Side-chain substitutions in a minibinder against the UngA' carrier domain

The starting design was an 82-residue helical minibinder, modelled against a mostly helical patch on the carrier domain of the nonribosomal peptide synthetase UngA' from Aspergillus campestris. All structures and outcomes here were computed rather than measured, so real binding may differ.

Target sequence: LPRTEVEMQLQQLWAEVLNIDPQQIGAHDSFFSLGGDSISAMQLSAKSRSAGLRVTVPDIFKLATIAGLAPSAASQA

Starting binder: SDAERERRAEELLRRLAAAAGVPLERLRQAYRRLRELQEGHPDLVRDTFRDFPEFMSPVHGVIVLAAMGEYEAALRFVEALE

The predicted pose of the binder on its target:
């Protein structure tokens, strides 16, 4: 079971942006290995803001995974 | 006008597809996605391009400029690829 509500929210947002089944997205899977690119990273950042989560494009490139992004996404929402 | 902007963008996409060897429909799809982002989140698109250009391919950079209405700059990049 995902450890936090934020990780579950990120999983759903990633699925929407990448157009894949959320069940195919593990907390340690790279956004870019799942087919992400700079445009989808901007889309993810925009959708995350609308959901009240802080996810920036540089953080997506640096941290790459849901587990990596979740702490900062929650702290600035 | 918006119609003129979309016609200029389409011309740029056609030239970009030819210059970069990328299917035109893929560029059209990328442009539509960026236009939607630009309409809803103009600061995000501008700031990402300005502050983190290293995260963009040259092709995506042209499309971002076109989506922001920076057609002369986008044209210069397309010309450099040709």
């Amino acid at each position: 079971l995902p450890r936090t509500e934020v990780e579950m929210q990120l999983q759903q947002l990633w699925a929407e942006v990448l157009n894949i089944d959320p069940q195919q997205i593990g907390a340690h899977d790279s956004f870019f290995s799942l087919g992400g690119d700079s445009i989808s990273a901007m889309q993810l950042s925009a959708k995350s803001r609308s959901a009240g989560l802080r996810v920036t494009v540089p953080d997506i490139f640096k941290l790459a995974t849901i587990a990596g992004l979740a702490p900062s996404a929650a702290s600035q929402a | 006008s918006d119609a003129e902007r979309e016609r200029r963008a389409e011309e740029l996409l056609r030239r970009l597809a030819a210059a970069a060897g990328v299917p035109l429909e893929r560029l059209r799809q990328a442009y539509r996605r960026l236009r939607e982002l630009q309409e809803g989140h103009p600061d995000l698109v501008r700031d990402t391009f300005r502050d983190f250009p290293e995260f963009m391919s040259p092709v995506h950079g042209v499309i971002v400029l076109a989506a922001m209405g920076e057609y002369e700059a986008a044209l210069r990049f397309v010309e450099a690829l040709e």

On the binder's second helix, R33 and L34 lay against target I39, and L37 against target M42 and Q43. Binder H41, in a loop, met target A46, while L44 and T48 on the third helix together covered target M42, S45, A46 and V57. The binder loop carrying F52, F55 and M56 reached target P58, F61 and M42, and H60 on the fourth helix sat by target D37, S38 and I39.

The first variant was R33K/H60R. Binder R33 had hydrogen-bonded to target Q43, and H60 to target S38. Predicted binding was essentially unchanged. Both hydrogen bonds disappeared, as did binder F55's contact with target P58, but R60 formed a salt bridge with target D37 that may have compensated. The starting design remained the current lead.

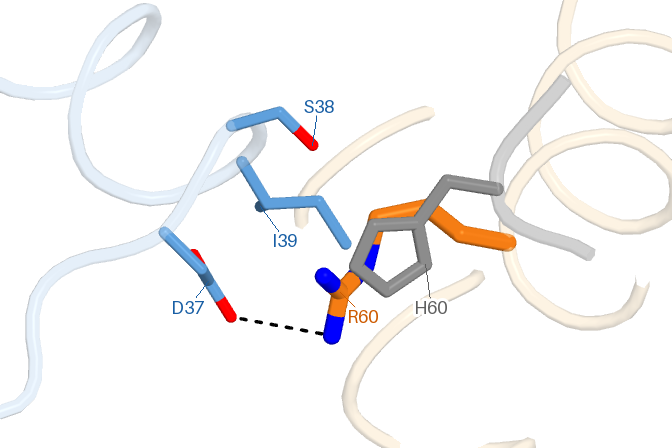
H60R is shown with the old side chain in gray, the new one in orange, and target D37, S38 and I39 in blue. Only one of the repeated predictions is pictured each time, with dashes for its possible hydrogen bonds; only those that persist from model to model count as bonds in the text.

R33F/L37Q replaced two residues that together covered target I39, M42 and Q43. The modelled interaction got much weaker, with no reliable placement of the binder. Losing the arginine's hydrogen bond or putting a polar amide against methionine could each have contributed.

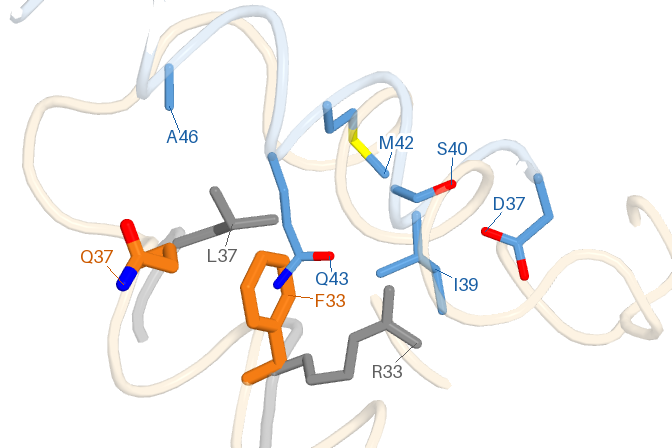
R33F/L37Q is overlaid on the lead's pose near target I39, M42 and Q43.

H60W changed the histidine beside target D37, S38 and I39. It was predicted to impair binding severely, and the docking became uncertain. The indole may have been too bulky for this partly polar site.

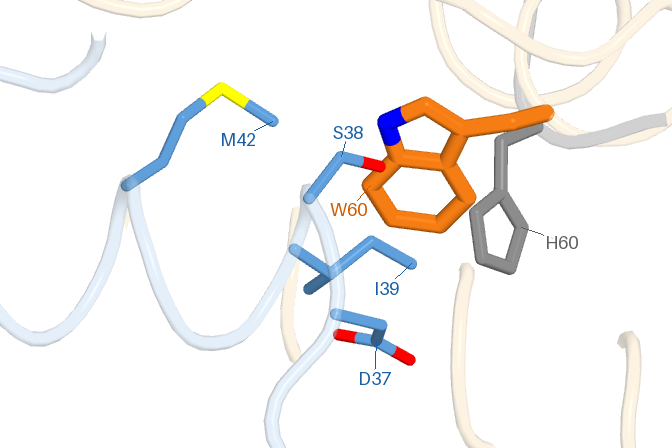
H60W is overlaid on the lead's pose near target D37, S38 and I39.

L44F put an aromatic ring where leucine had rested on target M42, S45 and A46. Predicted binding fell sharply. No dependable pose emerged, but a rigid ring plausibly fitted poorly so close to the target helix.

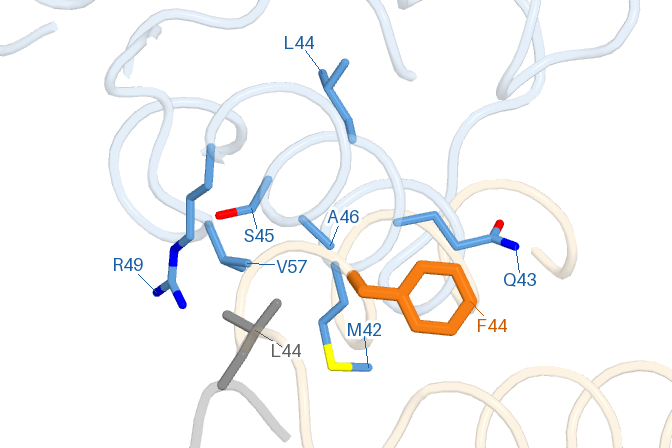
Binder L44F is overlaid on the lead's pose near target M42, S45 and A46.

R33P/L44Y altered that same leucine and the arginine touching target I39 and Q43. The modelled interaction weakened, and its geometry was unresolved. Proline could have disturbed the binder's second helix, and tyrosine could have crowded the interface.

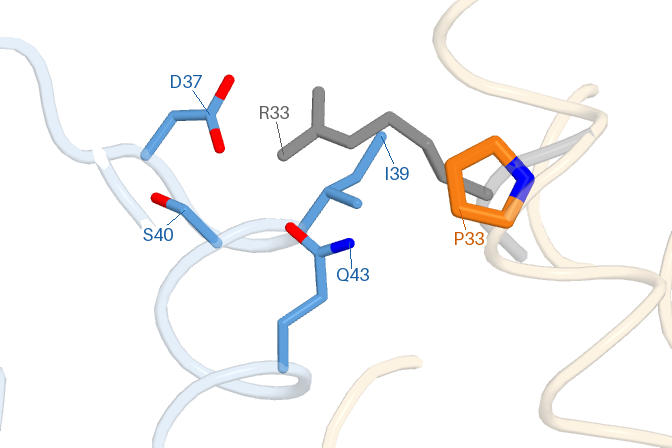
R33P is overlaid on the lead's pose near target I39 and Q43.

L44K/F52Y changed the leucine over target M42 and the phenylalanine on target P58. Binding was predicted to suffer greatly, and the model settled on no clear arrangement. Burying lysine's charge was a likely cost, though the tyrosine's part was not isolated.

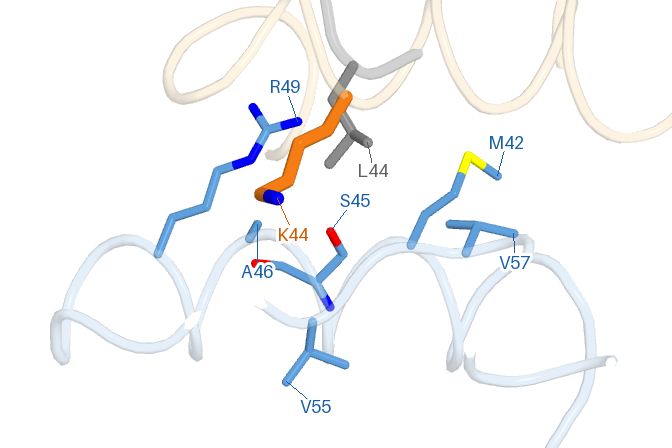
L44K is overlaid on the lead's pose near target M42, A46 and R49.

L44Y alone again replaced the leucine contacting target M42, S45 and A46. The computed interaction was far weaker, without a trustworthy pose. Together with L44F, this suggested little room for an aromatic ring. Why the version with R33P lost less was unclear.

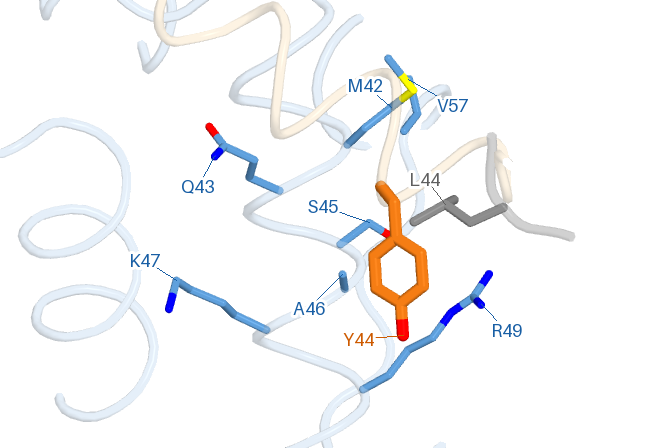
L44Y is overlaid on the lead's pose near target M42, S45 and A46.

V64F enlarged a fourth-helix valine that only grazed target M42. Predicted binding stayed level, and the substitution was not kept. The ring found no consistent partner, and the hydrogen bonds to target Q43 and S38 were lost at no evident cost.

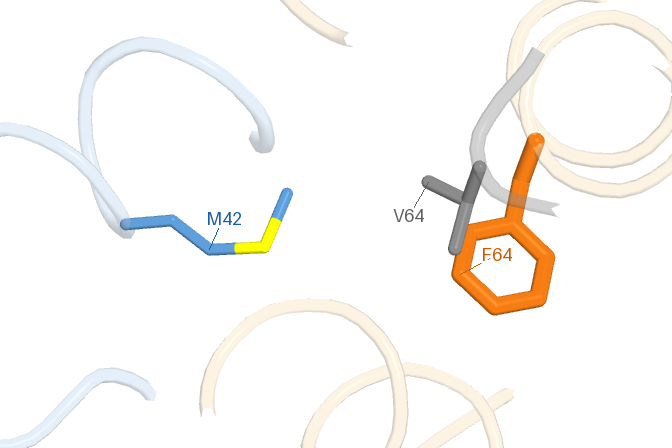
V64F is shown with target M42.

L37V shortened the leucine lying against target M42 and Q43. This was predicted to improve binding greatly, and the variant became the current lead. V37 kept the contact with target Q43, binder R33 packed against that glutamine too, binder L34 shifted from target I39 to M42, and binder H41 gained a hydrogen bond to target R49. The smaller, still hydrophobic side chain may have let its neighbours settle better against the target.

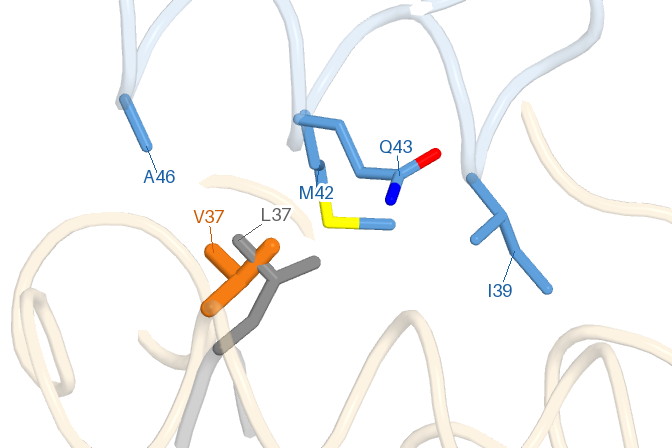
L37V is shown with target I39, M42, Q43 and A46.

M56F/H60N replaced a methionine that skimmed target S38 and M42, along with the histidine hydrogen-bonded to target S38. The modelled interaction got stronger, and both substitutions were carried forward. F56 packed against target S38 and M42, while N60 hydrogen-bonded to both D37 and S38 of the target and still touched its I39. Binder L34 also regained target I39. Fuller packing and a compact polar amide could both have helped, but neither was tested alone.

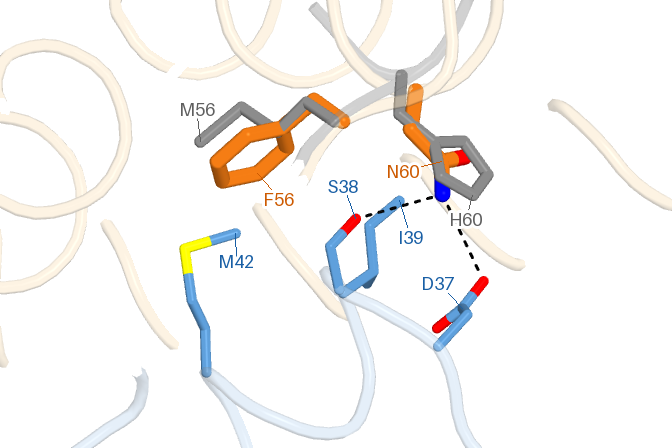
M56F/H60N is shown with target D37, S38, I39 and M42.

H41S/D43Y changed two partners of target R49: binder H41 had hydrogen-bonded to it and touched target A46, and D43 on the binder's third helix had formed a salt bridge with it. Predicted binding dropped steeply, leaving the pose in doubt. Removing both polar partners of the arginine was a plausible cause.

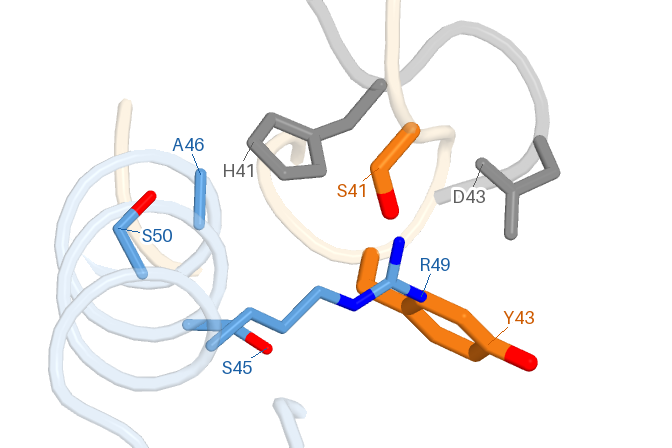
H41S/D43Y is overlaid on the lead's pose near target A46 and R49.

F55D/E79R replaced the loop phenylalanine covering target V57, P58 and F61, plus a fifth-helix glutamate with no lasting target contact. The modelled interaction became much weaker, and the binder could not be placed with confidence. A carboxylate facing that hydrophobic patch was the likelier problem, although E79R could have contributed.

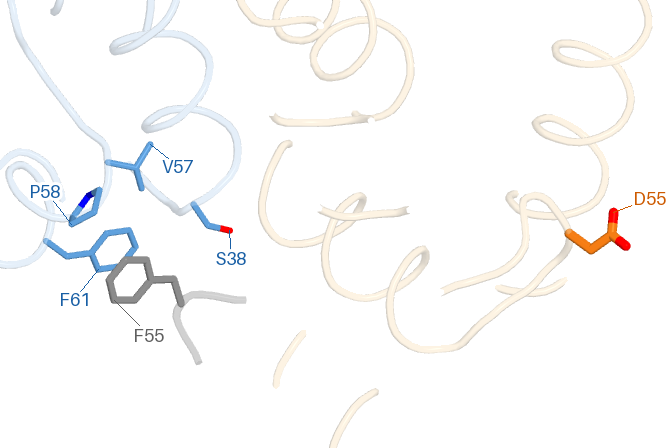
F55D is overlaid on the lead's pose near target V57, P58 and F61.

A30K lengthened a second-helix alanine that just brushed target I39. It made no appreciable difference to predicted binding, so the lead stood. K30 formed a salt bridge with target D37 and leaned on target I39, gains perhaps offset by desolvating and ordering a flexible lysine.

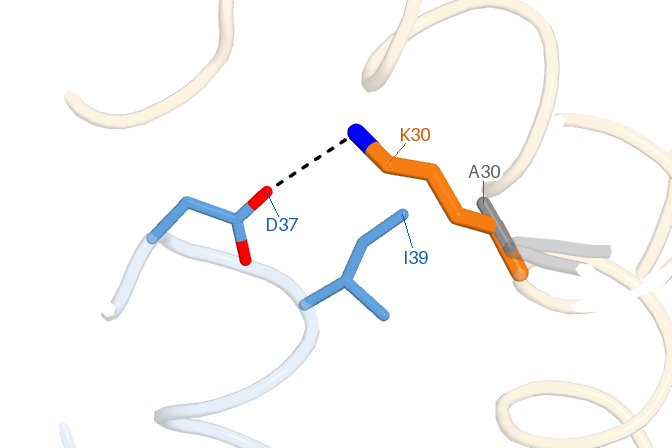
A30K is shown with target D37 and I39.

R33V/L34A trimmed the arginine hydrogen-bonded to target Q43 and the leucine on target I39 and M42. The pair was predicted to improve binding and joined the current lead. V33 packed against target I39 and Q43, while A34 hardly reached that isoleucine. Elsewhere, binder F55 gained a backbone hydrogen bond to target S38, and binder V64 met target I39. Less bulk on the second helix may have let these other parts approach, though the two substitutions' shares were unknown.

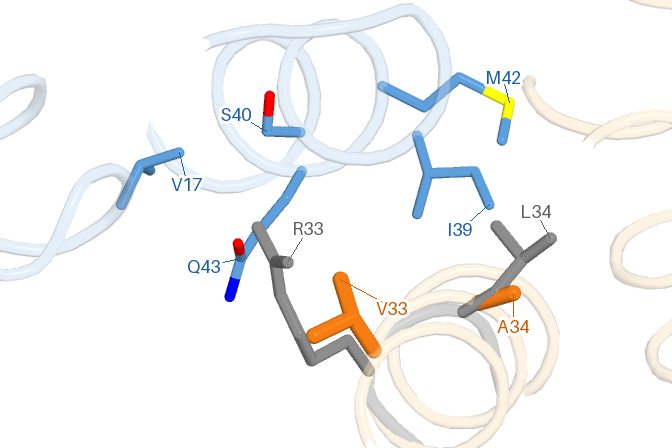
R33V/L34A is shown with target I39, M42 and Q43.

A30K was then tried in this new background, where the alanine still lightly touched target I39. The modelled interaction held steady, and alanine was retained. The salt bridge to target D37 formed again, while binder L44 lost contact with target M42.

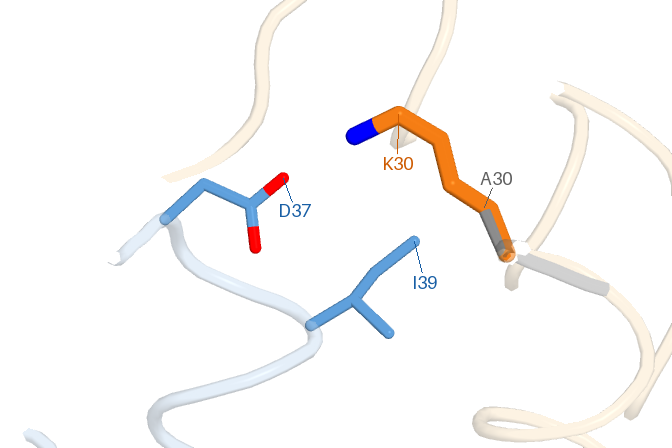
A30K is shown beside target D37 and I39.

V33L added a carbon to the side chain resting on target I39 and Q43. It was predicted to impair binding. L33 touched only target Q43, and binder H41 no longer packed against target R49. Valine's branching near the backbone probably suited target I39 better.

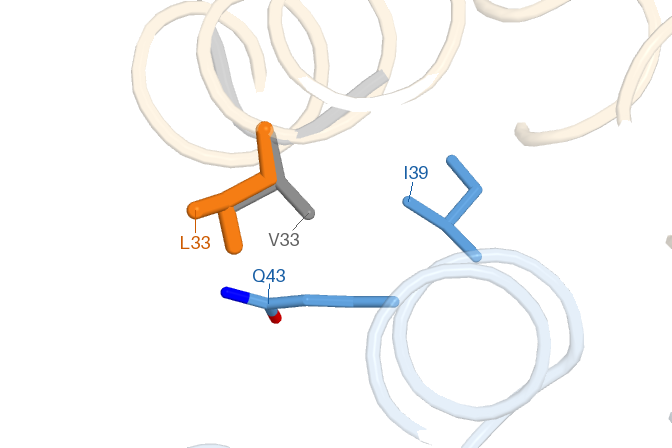
V33L is shown with target I39 and Q43.

F52L/F55S replaced two loop aromatics: F52 had touched target P58, and F55 had spanned target V57, P58 and F61. The modelled interaction got weaker. L52 reached target V57 and P58, but S55 kept only target F61 and lost the backbone hydrogen bond to target S38. Binder L44 also came off target M42. As with aspartate, a small polar residue at position 55 probably covered the hydrophobic patch poorly, though neither was tested alone.

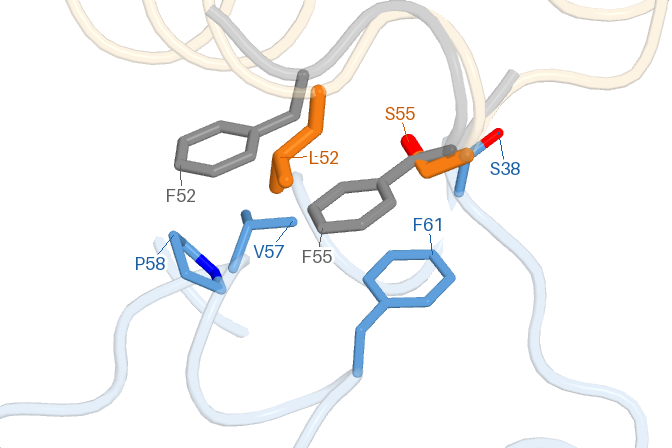
F52L/F55S is shown with target S38, V57, P58 and F61.

The best design overall carried R33V/L34A/L37V/M56F/H60N. It was predicted to bind far better than the start, with a confidently modelled interface.

Final binder: SDAERERRAEELLRRLAAAAGVPLERLRQAYRVAREVQEGHPDLVRDTFRDFPEFFSPVNGVIVLAAMGEYEAALRFVEALE

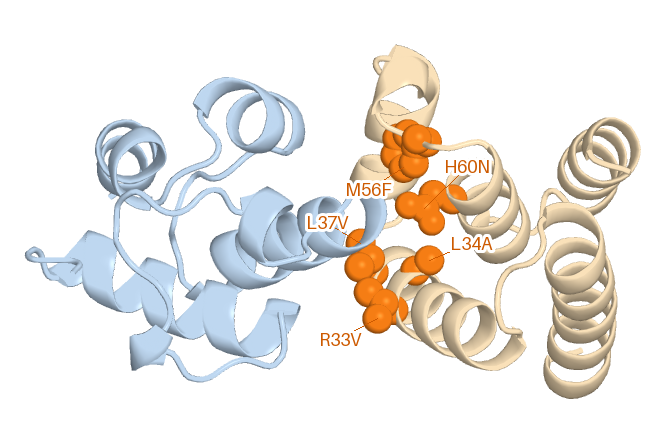
The final complex is shown with the target in pale blue, the binder in pale orange, and side chains that differ from the start as orange spheres.

For this target, the predictions favored compact hydrophobic residues around its I39, M42 and Q43: valines at binder positions 33 and 37 with alanine at 34, supported by binder V45, T48, I63 and V64. They favored leucine at binder position 44 against the target helix, and loop aromatics, with F52 and F55 over the target's V57, P58 and F61 patch and F56 on its S38 and M42. Among polar contacts, they favored binder N60 beside target D37 and S38, and keeping binder H41 and D43 near target R49. An added salt bridge to target D37 brought no predicted gain. They argued against aromatics at binder position 44, tryptophan at 60 and leucine in place of valine at 33, and, on the evidence of paired substitutions only, against polar or charged side chains at 37, 44 and 55.